# Nanobody substitutions against an HMA domain-containing protein

The starting design is a nanobody (VHH) of 123 residues that has no reliably predicted position on its target, an HMA domain-containing protein. Every structure here, and every gain or loss in binding, is a computational estimate rather than a measurement.

Target sequence: MSTQKFKTNIKCGGCISTVTPVLDKTPGIYKWEVDTNNPDKILTIEGDATSEAVIKAVQGAGFTATELKD

Starting nanobody: QVQLVESGGGLVQAGGSLRLSCAASGRTDNIYKMGWFRQAPGKERESVAAINWYDGTTHYADSVKGRFTISRDNSKNTVYLQMNSLKPEDTAVYYCAALERIFGDSYRTKEYWGQGTQVTVSS

Predicted complex (target, then binder):
Amino acid sequence: MSTQKFKTNIKCGGCISTVTPVLDKTPGIYKWEVDTNNPDKILTIEGDATSEAVIKAVQGAGFTATELKD
Amino acid sequence: QVQLVESGGGLVQAGGSLRLSCAASGRTDNIYKMGWFRQAPGKERESVAAINWYDGTTHYADSVKGRFTISRDNSKNTVYLQMNSLKPEDTAVYYCAALERIFGDSYRTKEYWGQGTQVTVSS
Repeated sequence: MSTQKFKTNIKCGGCISTVTPVLDKTPGIYKWEVDTNNPDKILTIEGDATSEAVIKAVQGAGFTATELKD
Repeated sequence: QVQLVESGGGLVQAGGSLRLSCAASGRTDNIYKMGWFRQAPGKERESVAAINWYDGTTHYADSVKGRFTISRDNSKNTVYLQMNSLKPEDTAVYYCAALERIFGDSYRTKEYWGQGTQVTVSS
């Protein structure tokens, strides 16, 4: 199981409500968190989903995600 | 606080079956996912299976797909792991885990772990 981080535009509680059902149902995402207080709105993912699958899921919910490999 | 209690472990011959149970108690209102992990001696703990609490969606590690089934009791905060066609490499301590969603300005998750139950598969 690995940890991945993404810069996103998920900036508020309403945005969280929109993205939650999508992320909760994405295969391979075990655990996720969004730090909306961070300027980059960091999404942290734990699981075995690929970065491409995570980005696709976030895009499907109407938001953007860029992988932070560092 | 959430407490998790595993049961159902034991010794079984290869090709056999076991059913693990995990009962959650305490403040379970915000639990949204439960799952099973295992750790064999000298290895890192690995995910085995998980189930989303409210919609029943499941995920399995490739090594157990087709042999293990995670399920839940609709009337109780209990999940099960049905383990079929067991192999010696399935020998490990199996841990139940639960995820609590923490609401606030930032979206956070808290993990809870059980004590573990030993599963030993003999050849």

Numbering is sequential along each chain, not by an antibody scheme. All substitutions are in the binder, and each trial is built on and compared with the incumbent, the best design so far.

## CDR2 and the target's helix

Trial 1 logs N52→L in CDR2. Predicted affinity for the target improves. The binder now has a defined pose, with L52 resting against the target's helical D24 and K25. Leucine plausibly suits the hydrocarbon portions of these charged residues, although there is no dependable earlier pose for comparison. L52 enters the incumbent.

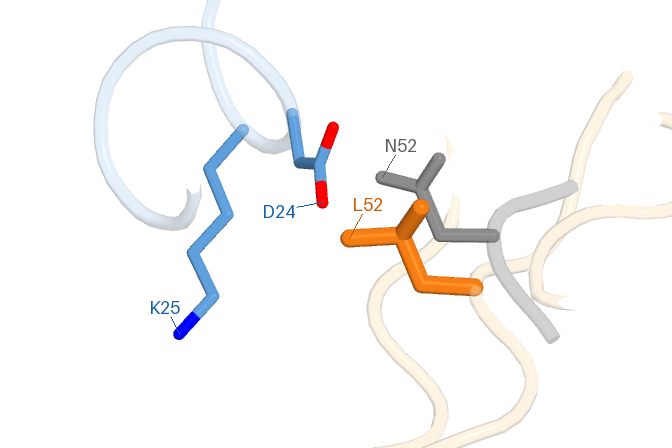
N52→L beside target D24 and K25, with the old side chain gray, the new one orange and target residues blue. Only one of the repeated predictions is pictured each time, with dashes for its possible hydrogen bonds; only those that persist from model to model count as bonds in the text.

In trial 2, T57→F in CDR2 and T109→V in CDR3 together push predicted binding upward. Threonine 57 only grazes target K25, whereas phenylalanine lies against it. Valine 109 gives up threonine's hydrogen bond to the backbone of target W32, but keeps the contact with target K31 and its own backbone bond to target E33, against which it now also packs. Elsewhere, binder H59 gains a hydrogen bond to the target's D24 backbone, and binder R108 a salt bridge to target D35. Both substitutions stay, their separate shares unknown.

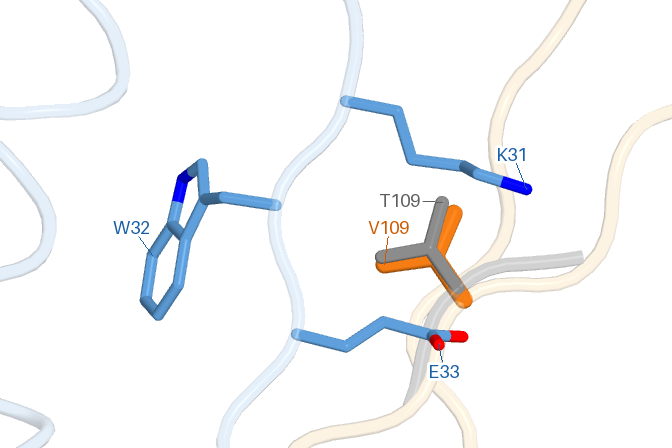
T109→V with target K31, W32 and E33.

## CDR1, CDR3 and the target's strand

Trial 3 places K33→L (CDR1) and S106→L (CDR3) in the incumbent, and modelled binding shifts very unfavorably. Lysine 33 donates a hydrogen bond to the backbone of target Y30, while leucine finds no lasting contact. Serine 106 hydrogen-bonds to target D35 and T36, and its replacement merely leans on D35. Binder Y107 also leaves target W32, and binder R108 loses its bridge to D35. Both sites appear to need polar groups that leucine lacks. The pair is dropped.

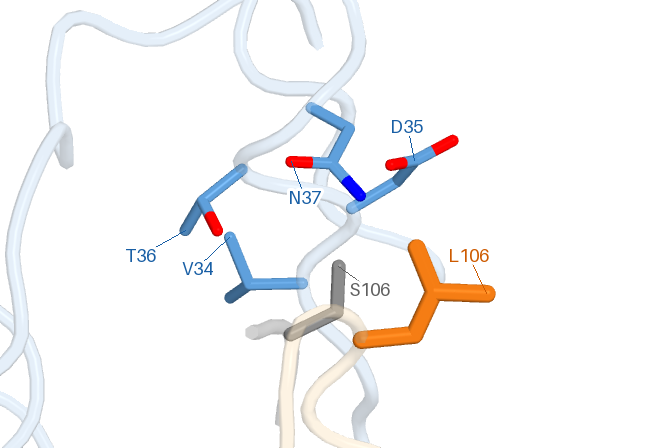
S106→L with target V34, D35, T36 and N37.

Model output for trial 4, K33→R alone, is improved binding. Arginine keeps the bond to the target's Y30 backbone, adds one to the backbone of target I29, and lies against Y30. The charge is unchanged, so the benefit probably comes from the broad, flat guanidinium group, which can reach neighboring carbonyls together. R33 is carried forward.

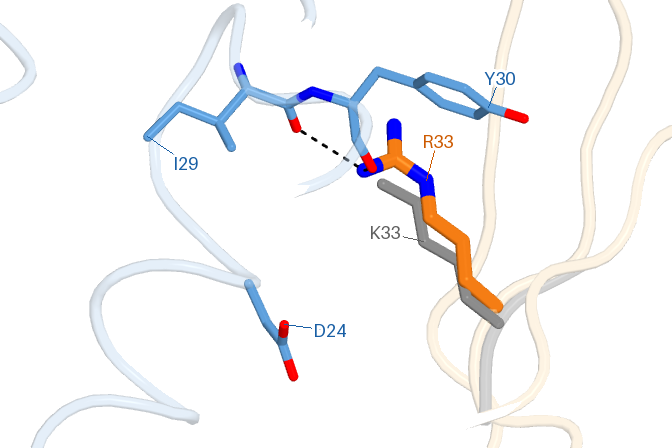
K33→R with target D24, I29 and Y30.

Predicted binding after trial 5, W53→I in CDR2 with D105→E in CDR3, is stronger. Neither residue at 53 holds a contact with the target, and both acids at 105 bond to target T36 through their own backbone. The direct contacts therefore do not explain the gain. Nearby, binder S106 settles against target D35 and binder R108 adds a salt bridge to target E33, so a better-seated CDR3 may contribute. Both substitutions are kept.

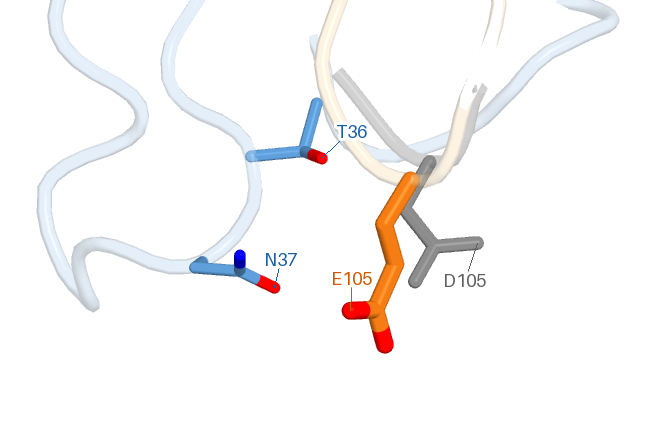
D105→E with target T36 and N37.

## Around target K25 and along the strand

Trial 6 logs F57→V with S106→L. Predicted affinity worsens sharply. Valine hardly reaches target K25, and leucine again stays against target D35 without serine's hydrogen bonds to D35 and T36. Binder H59 loses its bond to the target's D24 backbone, and binder R108 comes away from D35. S106→L now features in two steep declines, which makes it suspect, but neither trial isolates it. The incumbent stands.

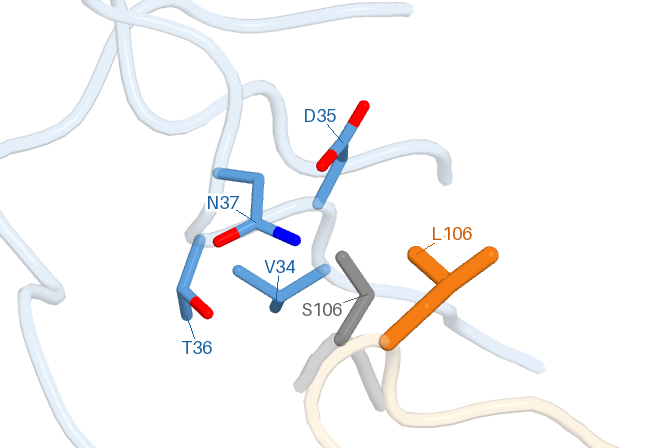
S106→L beside target V34, D35, T36 and N37.

In trial 7, the lone reversion F57→T pushes computed binding downward. The contact with target K25 dwindles to a graze, and the links from binder H59 to the target's D24 backbone and from binder R108 to target E33 disappear. This isolates a contribution from phenylalanine, whose ring likely offers the long lysine side chain a surface that a short, branched residue cannot. F57 remains.

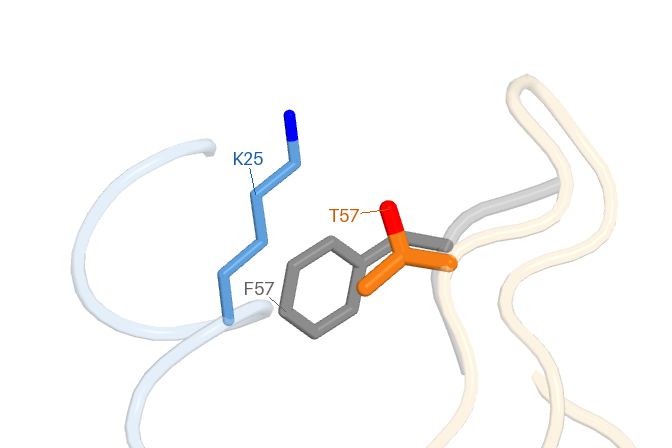
F57→T with target K25.

Trial 8 puts F57→W and, in CDR3, L99→D into the incumbent, moving predicted binding a long way down. Tryptophan still lies against target K25, but aspartate abandons leucine's contacts with target Y30 and K31. Binder R33 loosens from target I29 and Y30, and the binder's framework F37 leaves target M1. New contacts from binder R101 to target W32 and from binder Y107 to target T36 do not compensate. A charge in the nonpolar packing around Y30 is the likelier problem, though the bulkier ring may share the blame. Neither is kept.

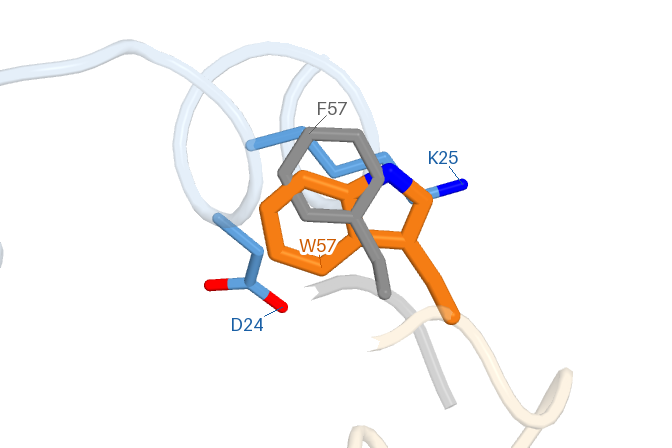
F57→W with target D24 and K25.

Model output for trial 9, R33→K with V109→S, is greatly impaired binding. Lysine here keeps the bonds to the target's I29 and Y30 backbone but no longer lies against Y30. Serine, like the original threonine, bonds to the backbone of target W32 and lacks valine's packing against target E33. Binder H59 also detaches from target D24 and K25, and binder S106 stops packing against target D35. The added hydrogen bond seems a poor exchange for close packing, and the pair is discarded.

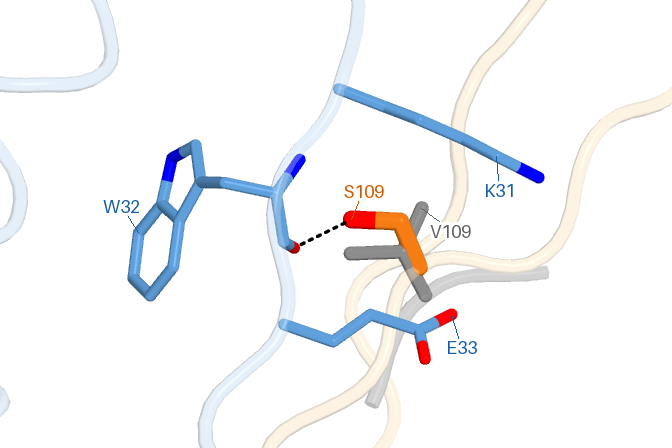
V109→S with target K31, W32 and E33.

Predicted binding after trial 10, E111→V in CDR3, is much weaker. Glutamate lies along target Y30 and K31 and forms a salt bridge with K31, while valine only brushes them. Binder S106 also loses some of its hold on target D35 and T36. Removing the acid relieves a close approach to the like-charged target E46, but its reach and charge pairing apparently matter more. E111 stays.

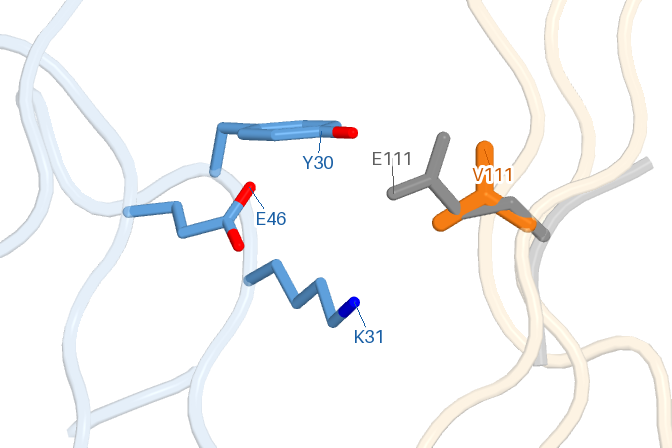
E111→V with target Y30, K31 and E46.

## The rim around target D24

Trial 11 logs H59→V in CDR2. Modelled affinity worsens. Histidine bonds to the backbone of target D24 and rests against target K25, whereas valine, shorter and without a side-chain donor, does neither. Binder R33 also loses its bonds to the target's I29 and Y30 backbone, suggesting that these neighboring contacts support each other. H59 is retained.

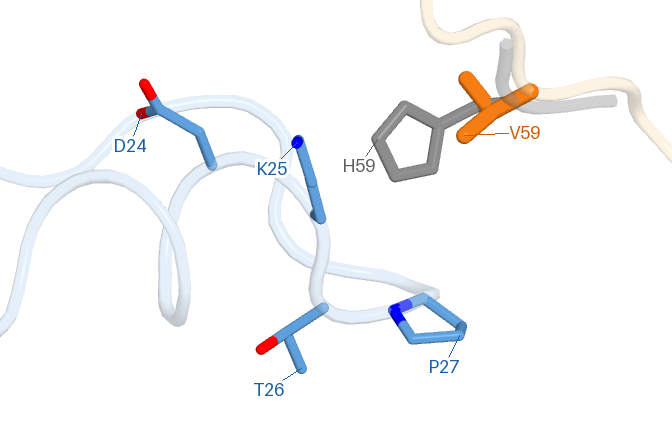
H59→V with target D24, K25, T26 and P27.

In trial 12, Y54→D in CDR2 and F103→Y in CDR3 push predicted binding upward. Aspartate gives up tyrosine 54's hydrogen bond to target D24 and makes no lasting contact of its own. Tyrosine 103 just brushes target I16, where phenylalanine has no stable contact, and binder R108 stops packing against target D35. These contacts do not account for the improvement. Both substitutions join the incumbent, with neither individually credited.

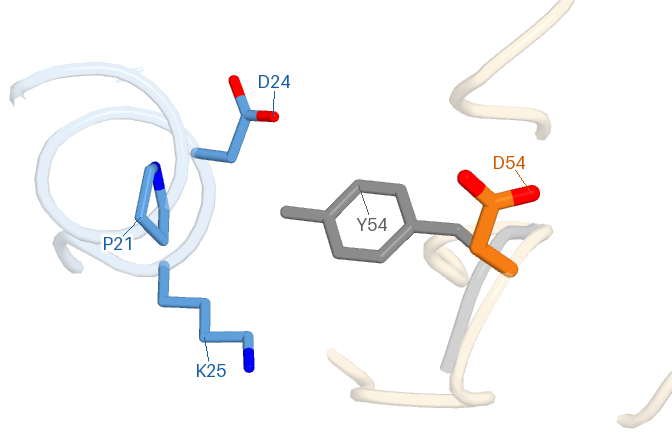
Y54→D with target P21, D24 and K25.

Trial 13 introduces Y32→L in the binder's CDR1, and computed binding shifts unfavorably. Tyrosine rests against target D24, and leucine does not. Binder R101 loses its salt bridge to that same aspartate, while binder S106 loses a hydrogen bond to target D35 and binder R108 its packing against target E33. The ring may help organize the binder around D24 as well as touching it. Y32 stays.

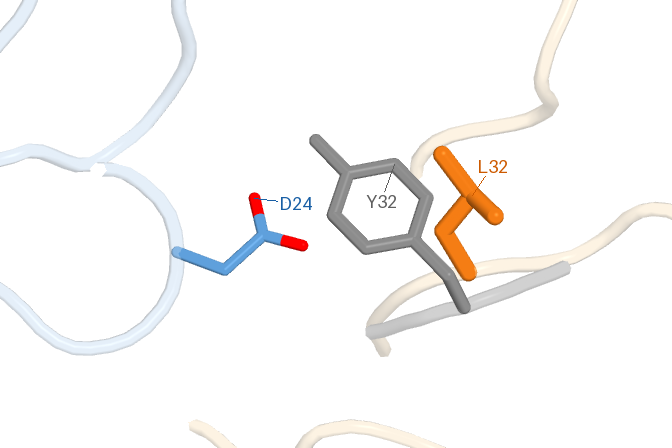
Y32→L with target D24.

Model output for trial 14, D55→E with H59→P in CDR2, is severely impaired binding. Glutamate preserves aspartate's salt bridge to target K25 and adds packing there. Proline, like valine before it, loses histidine's contacts with target D24 and K25, and binder Y32 and L52 slip from D24 and K25 respectively. Proline could also distort the local backbone, making it the more probable cause, though the pairing leaves this open. Both are rejected.

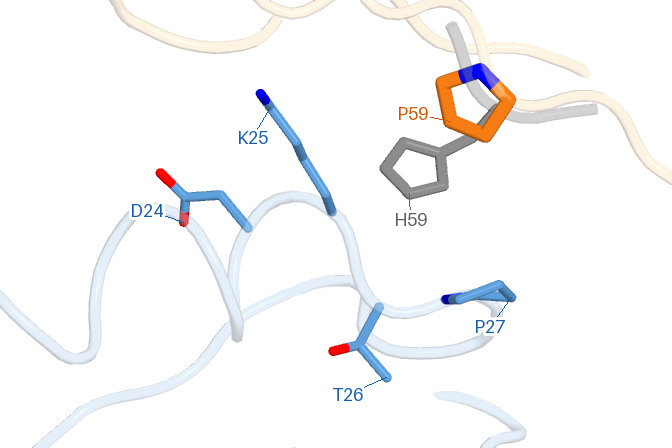
H59→P with target D24, K25, T26 and P27.

## Charged and polar contacts across the site

Predicted binding after trial 15, F57→H with R108→Y in CDR3, is weaker. Histidine maintains the ring contact with target K25. Tyrosine still lies against target E33 but cannot replace arginine's salt bridges to E33 and D35, and binder E111 loses a hydrogen bond to target Y30. The missing positive charge beside these strand acids is a reasonable explanation, although histidine may contribute. The incumbent is unchanged.

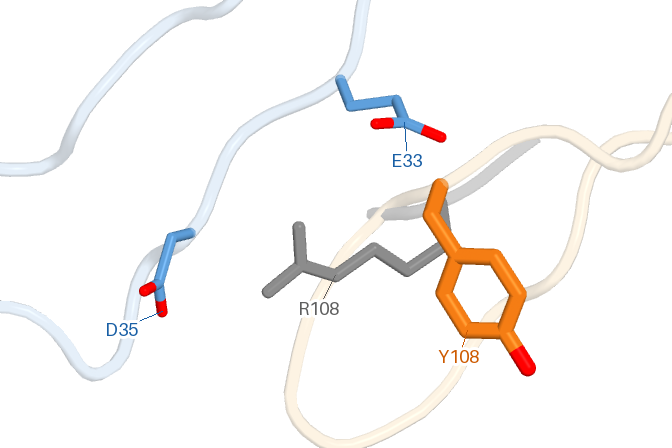
R108→Y with target E33 and D35.

Trial 16 logs F57→W with S106→T. Predicted affinity falls steeply. Tryptophan again keeps the contact with target K25. Threonine touches target D35 but, despite its hydroxyl, does not reproduce serine's bonds to D35 and the target's T36 backbone. Binder H59 moves from target D24 and K25 to P27, and binder Y107 trades target W32 for T36. Position 106 may have room only for a small polar residue, but tryptophan could also be displacing its neighbors. Neither is adopted.

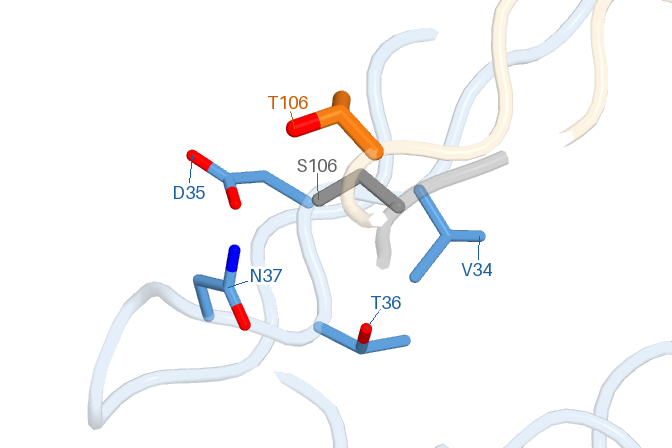
S106→T with target V34, D35, T36 and N37.

In trial 17, D55→F with R101→K in CDR3 pushes modelled binding far downward. Phenylalanine touches target K25 but forfeits the salt bridge, while lysine 101 preserves arginine's bridge to target D24. Binder L52 leaves K25 and binder H59 leaves both D24 and K25, though binder R108 regains packing against target D35. The disruption centers on K25, which points tentatively to the loss of its acidic partner. The pair is set aside.

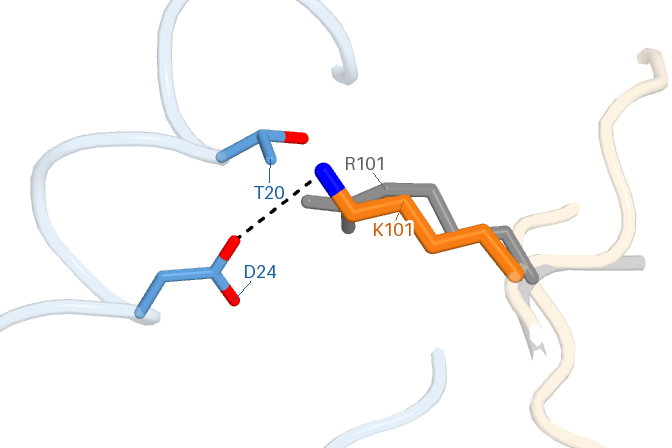
R101→K with target T20 and D24.

Trial 18 places R33→Y and E111→D in the incumbent, and predicted binding shifts very unfavorably. Tyrosine lies against target Y30 without arginine's bonds to the I29 and Y30 backbone. Aspartate keeps glutamate's polar links to target Y30 and K31, and remains near target E46, but no longer packs along K31. Binder Y32 and H59 lose their contacts at the target's helix. New ones, from binder H59 to target P27, R108 to the target's V34 backbone and W113 to target Y30, do not make up for this. Each replacement seems to do only part of its predecessor's job, and neither is kept.

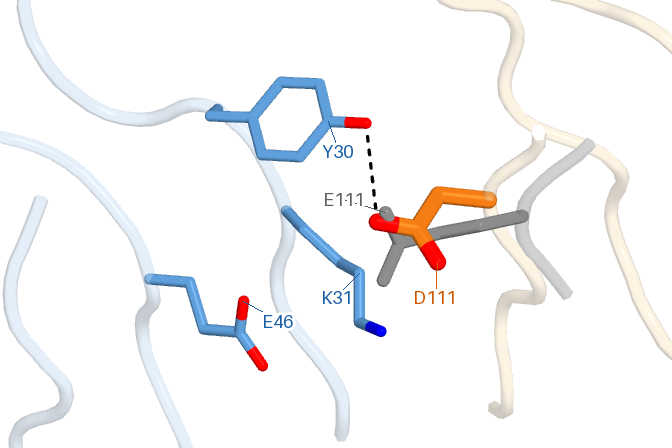
E111→D with target Y30, K31 and E46.

## The whole interface

The best design overall is the incumbent from trial 12, carrying K33→R, N52→L, W53→I, Y54→D, T57→F, F103→Y, D105→E and T109→V. It is predicted to bind far better than the start, with a confidently modelled interface.

Final nanobody: QVQLVESGGGLVQAGGSLRLSCAASGRTDNIYRMGWFRQAPGKERESVAAILIDDGFTHYADSVKGRFTISRDNSKNTVYLQMNSLKPEDTAVYYCAALERIYGESYRVKEYWGQGTQVTVSS

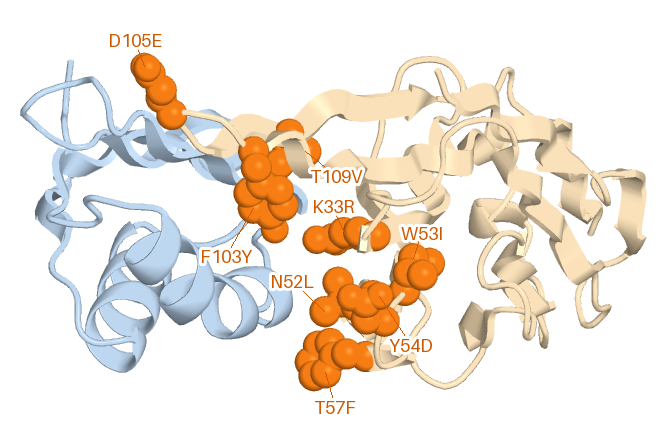
The whole final complex, with the target pale blue, the binder pale orange and side chains that differ from the start as orange spheres.

At the target's helix, the predictions favor surrounding D24 and K25 with both packing and complementary charge. Binder Y32, L52 and F57 supply the surfaces, H59 bonds to the backbone, R101 pairs with D24, and D55 pairs with K25. Around target Y30 and K31, they favor an arginine at binder position 33 to reach the backbone, nonpolar support from binder F37 and L99, and a long acid at 111, even with target E46 nearby.

Further along the strand, the predictions favor a closely fitted CDR3. Binder V109 packs against target K31 and E33, R108 bridges target E33 and D35, and the small S106 hydrogen-bonds to target D35 and T36. Binder Y107 rests against target I16 and W32 and pairs backbone to backbone with target V34.

The predictions argue against short, branched residues at binder positions 57, 59 and 111, and against replacing the ring at 32 with leucine. Less certainly, because the evidence comes from paired substitutions, they discourage enlarging 106, placing an acid at 99 or a proline at 59, and removing the charges at 33, 55 and 108.